Engineer: The target is an alpha-D-phosphohexomutase alpha/beta/alpha domain-containing protein from the Patescibacteria group.

Target sequence: MKINSKIFKAYDVRGKYPEEINEEAVFEIVRRFSKIFRGKIVVGRDARLSSPSLYKAVLRGLRGEPKVKSKKLLYPLPPTLYPVGIITTPMLYFLVNHLKADGGIMVTASHNPKEYNGLKVVGKNARPISGLTIRKLVIK

Starting minibinder: MTLAETVQLIREYVAFAERKLADMRRKGTGVYTAQAIRDQEELLRLSRRYLREYERALARQRAAQ

Folding the sequences together gives this model.
Amino acid sequence: MKINSKIFKAYDVRGKYPEEINEEAVFEIVRRFSKIFRGKIVVGRDARLSSPSLYKAVLRGLRGEPKVKSKKLLYPLPPTLYPVGIITTPMLYFLVNHLKADGGIMVTASHNPKEYNGLKVVGKNARPISGLTIRKLVIK
Amino acid sequence: MTLAETVQLIREYVAFAERKLADMRRKGTGVYTAQAIRDQEELLRLSRRYLREYERALARQRAAQ
């Protein structure tokens, strides 16, 4: 599955839905990124039309069916997901800190035009994880 | 995490956001731009709308029990 590398930005992942970012791409990005995105993970979304389906793809990717064809479990513990549904970005930051989560991910494109969507990813203490860092982990 | 737990967390966020806005207004444009205060006001309005939707969802769940 080929992921459009242009969606990985300095601060987040963003692109036009469905051409640049879609459910298949989001699932694969999150599945690959989940190697280091473990523990307690808050998952939210905004109210854009494409956000509900992308949110489901994020949850599927985090629950993780590894692509590796192995009978051994390479990722023995799935993350504990906190799927909180529709929220704002400051709510995401608050929840990550309040729950002492290991990270958070939100389907959003902030102020971009309606046809855009994306992923905002934070680690512990709601520290931002750049789209370029995600690109390095996802695209080799 | 249950729906009831999620709703309680959102209530706590809204209370936090209300306190933050009150503090921003108290400190005023000597510390915050007028636009930053207006942005926080809009964010709080949206957050309260989401809380009402969560409250309705919780009420529906309880009525179905």

Analyst: All structures and outcomes here come from computational predictions of the interface, not from measurements.

Engineer: The binder's Tyr13 rests against Pro90, Met91 and Phe94 of the target. What does the substitution Tyr13Ile do?

Analyst: The variant is predicted to bind more weakly, so the starting design remains the template, the best so far on which each step builds. Ile13 cannot be placed reliably, but it probably covers this hydrophobic patch less well than a ring.

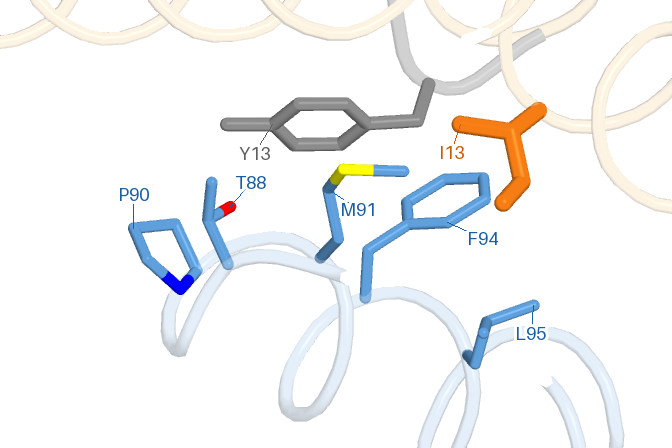
Tyr13Ile, with the old side chain in gray, the new one in orange, and target residues including Pro90, Met91 and Phe94 in blue. Dashes in these pictures mark polar contacts in a single prediction; only those that persist from model to model count as bonds in the text.

Engineer: On the binder's second helix, Tyr50 touches target Ile86, Ile87 and Thr88. How does Tyr50Ile fare?

Analyst: It is predicted to bind more tightly and becomes the template. Ile50 meets target Ile87 and Met91, suggesting that a compact aliphatic group fits better against these nonpolar side chains.

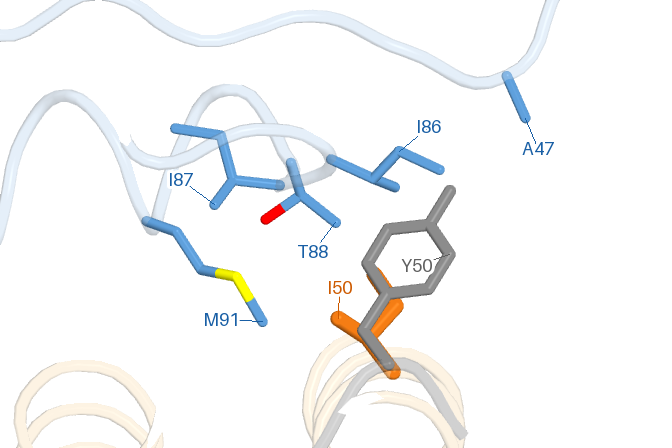
Tyr50Ile beside target Ile86, Ile87, Thr88 and Met91.

Engineer: Phe16, on the binder's first helix, lies against target Phe94. What about Phe16Tyr?

Analyst: This design is predicted to bind more tightly, so Tyr16 is carried forward. Its partner is still target Phe94, and the contacts do not explain why the added hydroxyl helps.

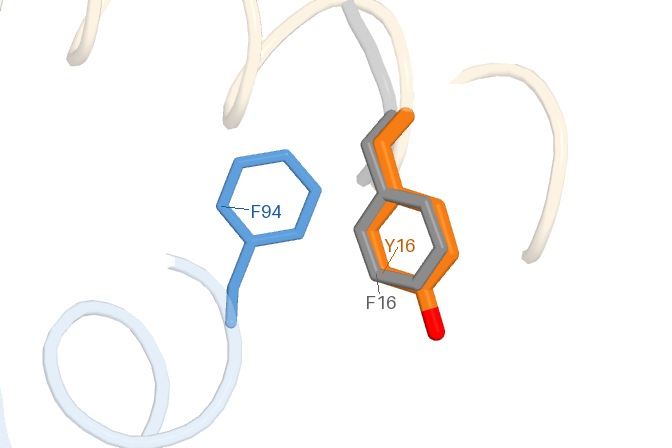
Phe16Tyr next to target Phe94.

Engineer: What if Ile50Tyr restores the ring where isoleucine now meets target Ile87 and Met91?

Analyst: Then the binder is predicted to bind more weakly, and the template keeps Ile50. Tyrosine returns to target Ile86, Ile87 and Thr88 but gives up Met91, which may be part of why it fits less well.

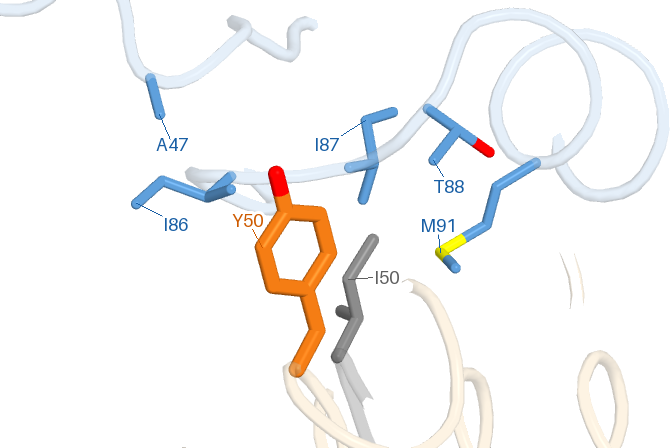
Ile50Tyr with target Ile86, Ile87, Thr88 and Met91.

Engineer: And Ile50Val, shortening the side chain that touches target Ile87 and Met91?

Analyst: That variant is predicted to bind far more weakly, so Ile50 stays. Valine retains target Met91 but loses Ile87. The site seems to need isoleucine's reach without tyrosine's bulk.

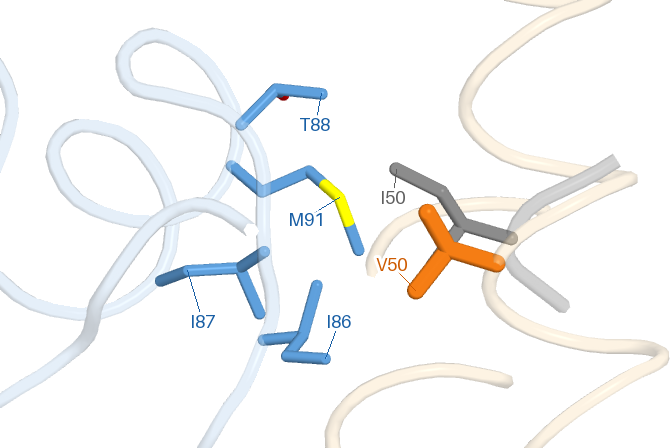
Ile50Val near target Ile87 and Met91.

Engineer: Leu43, on the binder's second helix, sits against target Pro90. What comes of Leu43Met?

Analyst: Predicted binding is about the same, and the template is unchanged. Met43 also touches target Pro90, while binder Glu12 picks up target Phe94. One nonpolar chain apparently serves as well as the other.

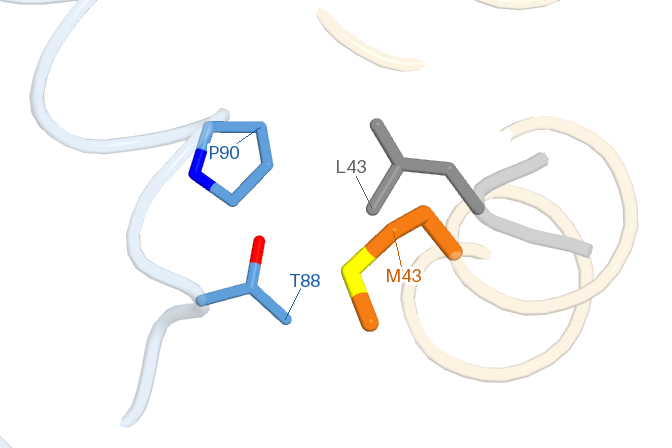
Leu43Met beside target Thr88 and Pro90.

Engineer: In the template, Tyr13 contacts target Met91 and Phe94. How does Tyr13Met do?

Analyst: It is predicted to bind much more weakly, so Tyr13 is retained. Methionine's placement is uncertain, but hydrophobic character alone seems a poor replacement for a broad, rigid ring.

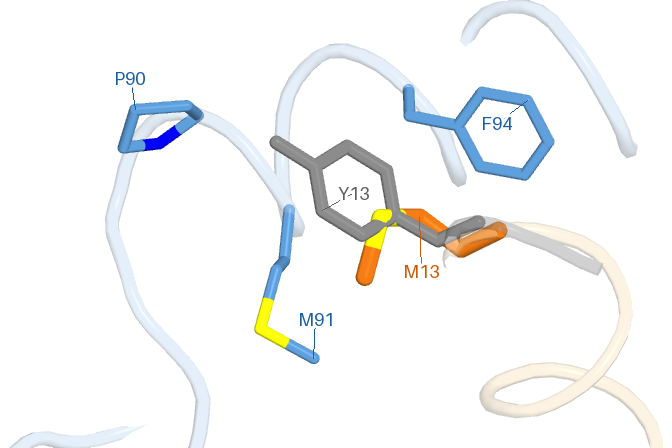
Tyr13Met with target Pro90, Met91 and Phe94.

Engineer: Glu12, on the binder's first helix, hydrogen-bonds to target His98. What happens with Glu12Tyr?

Analyst: The design is predicted to bind far more weakly, and Glu12 stays. Tyrosine lies against target Phe94 and His98 without the hydrogen bond. Either the lost polar interaction or the added bulk could be responsible.

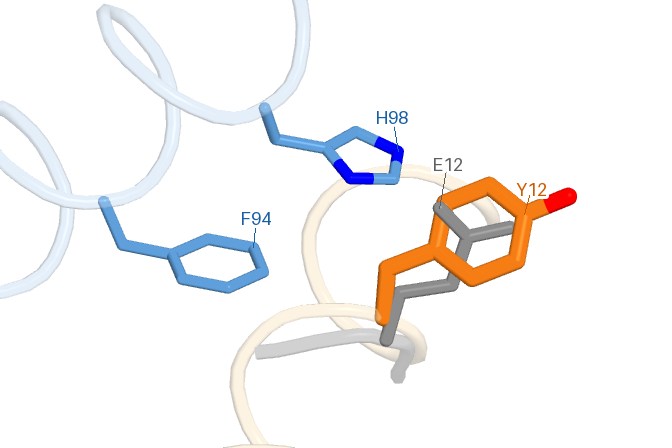
Glu12Tyr near target Phe94 and His98.

Engineer: Earlier in that helix, Thr6 touches Val84 in a target loop. What does Thr6His give?

Analyst: A binder predicted to bind far more weakly, which leaves Thr6 in the template. His6 has no dependable modelled position, so it is only a guess that its polar ring suits the valine poorly.

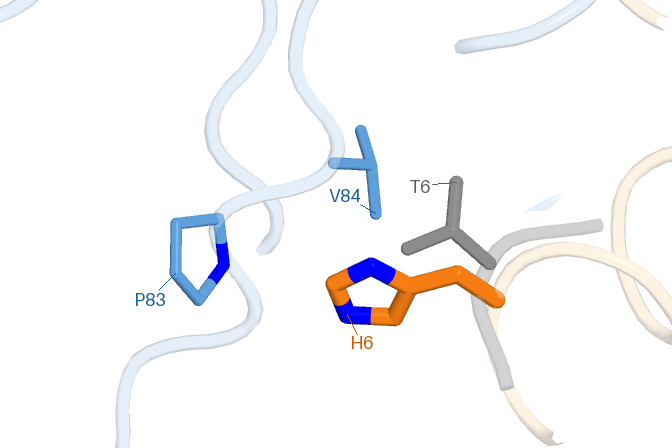
Thr6His beside target Pro83 and Val84.

Engineer: The binder's Ile10 leans on target Met91. How about Ile10Lys?

Analyst: With lysine, the design is predicted to bind far more tightly and becomes the template. Lys10 hydrogen-bonds to the backbone of target Val84 and Ile86. Its long chain probably brings the amino group to carbonyl oxygens that the loop leaves available, something isoleucine cannot use. Elsewhere, binder Met1 gains target Pro83 and binder Ile50 gains target Ile86, while binder Tyr54 loses its hydrogen bond to the target's Val84 backbone.

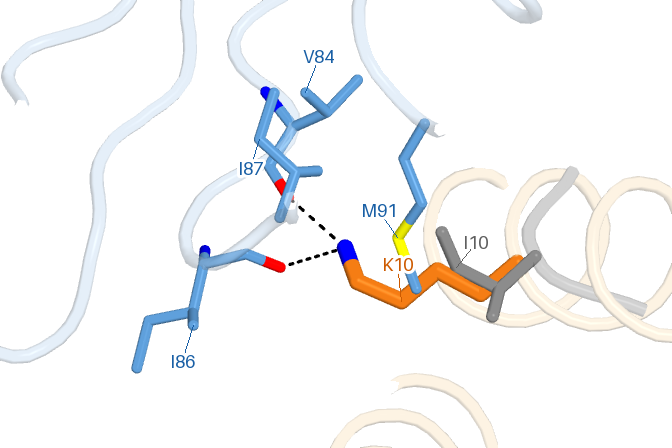
Ile10Lys among target Val84, Ile86, Ile87 and Met91.

Engineer: Met1, in the binder's opening loop, touches Tyr82 and Pro83 on a target strand. What is the effect of Met1Ile?

Analyst: The variant is predicted to bind more weakly and is set aside. Ile1 keeps the same partners, and binder Glu12 gains target Phe94, so the contacts offer no clear explanation.

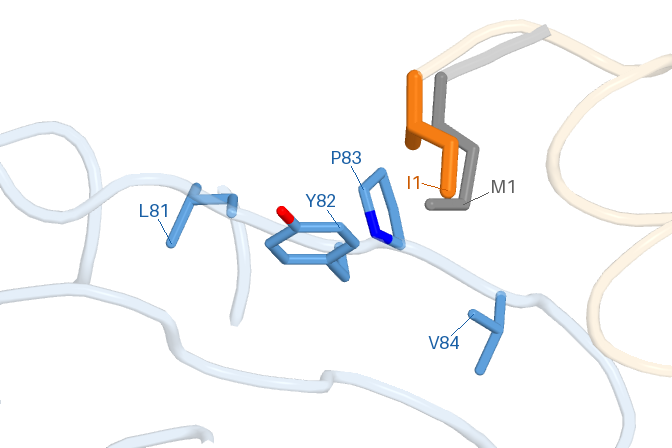
Met1Ile next to target Tyr82 and Pro83.

Engineer: The next step is Tyr16Ile, where the binder's ring meets target Phe94. What follows?

Analyst: It is predicted to bind much more weakly, so the template keeps Tyr16. Isoleucine still reaches target Phe94 but probably cannot match the fit between aromatic rings. Binder Leu43 also gains target Thr88, and binder Met1 loses target Pro83.

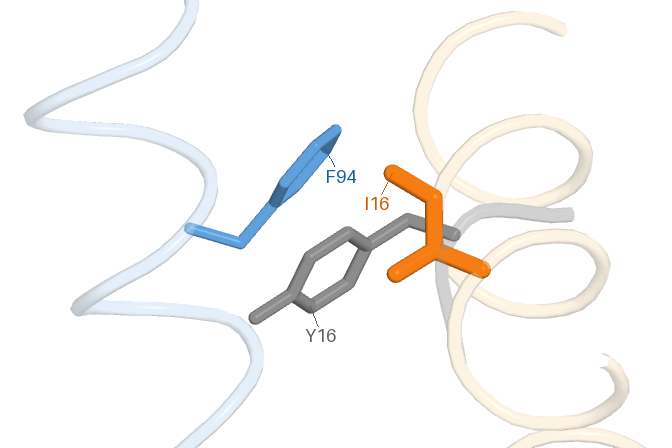
Tyr16Ile beside target Phe94.

Engineer: Glu53, on the binder's second helix, has no consistent contact with the target. What does Glu53Met do?

Analyst: Predicted binding hardly changes, and Glu53 stays. Met53 reaches target Ile86, but binder Lys10 loses its hydrogen bond to that residue's backbone. The gain and loss may cancel.

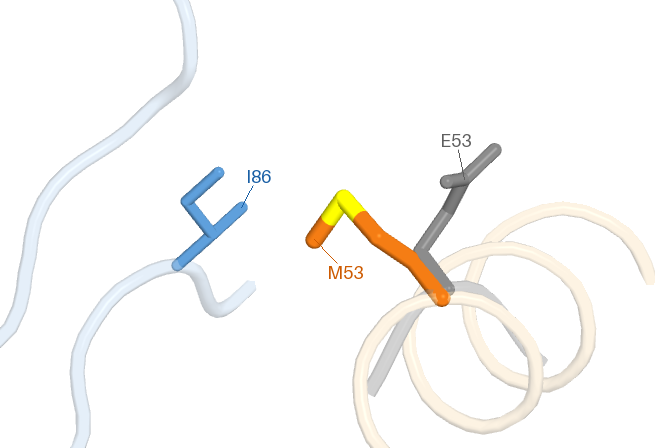
Glu53Met near target Ile86.

Engineer: What about Glu12Ser, replacing the glutamate that hydrogen-bonds to target His98?

Analyst: The design is predicted to bind about as tightly, so the template stands. Ser12 touches target Phe94 and lacks the bond to His98. That bond therefore looks dispensable, making bulk the likelier problem with tyrosine here.

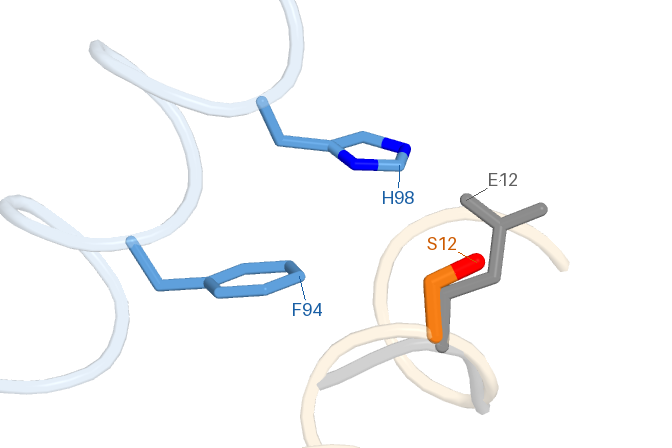
Glu12Ser with target Phe94 and His98.

Engineer: The binder's Tyr13 now spans target Pro90, Met91 and Phe94. How does Tyr13Val compare?

Analyst: It is predicted to bind far more weakly, and Tyr13 remains. Valine touches target Met91, Phe94 and Leu95 but misses Pro90. Like isoleucine and methionine, it lacks the flat aromatic surface this patch appears to prefer.

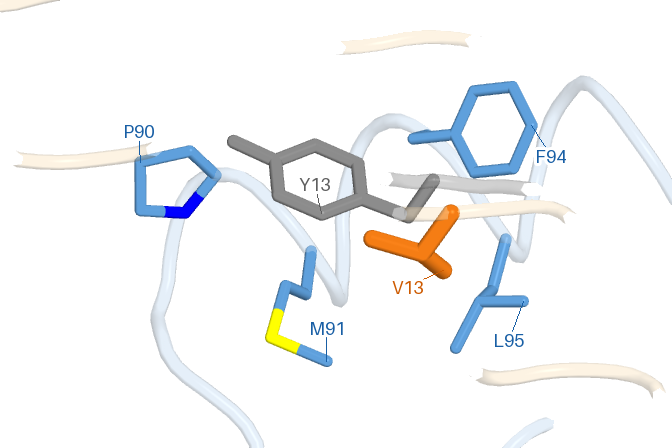
Tyr13Val among target Pro90, Met91, Phe94 and Leu95.

Engineer: This step combines Thr6Ile, Tyr16Phe and Leu43Asp, whose old side chains touch target Val84, Phe94 and Pro90, respectively. What is the outcome?

Analyst: The combination is predicted to bind more tightly, and all three substitutions enter the template. Ile6 and Phe16 keep their target partners, Val84 and Phe94. Asp43 stays against target Pro90 and hydrogen-bonds to target Thr88, while binder Glu12 gains target Phe94. The new bond or a better nonpolar match at position 6 may help, but no substitution can take the credit alone. Indeed, the earlier comparison at position 16 favors tyrosine.

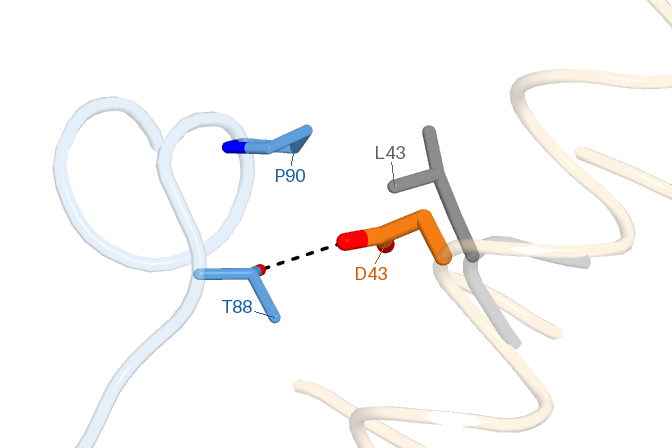
Leu43Asp beside target Thr88 and Pro90.

Engineer: Which design is best overall?

Analyst: This last template, which is predicted to bind far more tightly than the start and has a confidently modelled interface. It carries Thr6Ile, Ile10Lys, Leu43Asp and Tyr50Ile.

Its sequence is: MTLAEIVQLKREYVAFAERKLADMRRKGTGVYTAQAIRDQEEDLRLSRRILREYERALARQRAAQ

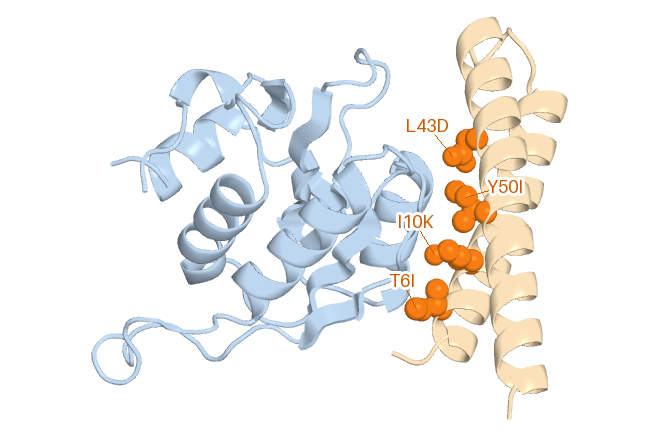
The final complex, with the target in pale blue, the binder in pale orange, and side chains that differ from the start as orange spheres.

Engineer: What does this target want from a binder?

Analyst: The predictions favor aromatic rings against the target's helical patch: Tyr13 over Pro90, Met91 and Phe94, and tyrosine or phenylalanine at binder position 16 against Phe94. Along the target loop, they favor Lys10 bonding to the backbone of Val84 and Ile86, with Ile50 nestled against Ile86 and Ile87. Binder Ile6 and Asp43 are supported only in combination.

At the binder's tip, methionine is preferred to isoleucine. Binder Leu9 touches target Leu95 and Leu99, and binder Tyr54 bonds to the target's Ile86 backbone, though neither is varied here.

The predictions argue against aliphatic replacements at binder positions 13 and 16, valine or tyrosine at 50, histidine at 6 and tyrosine at 12.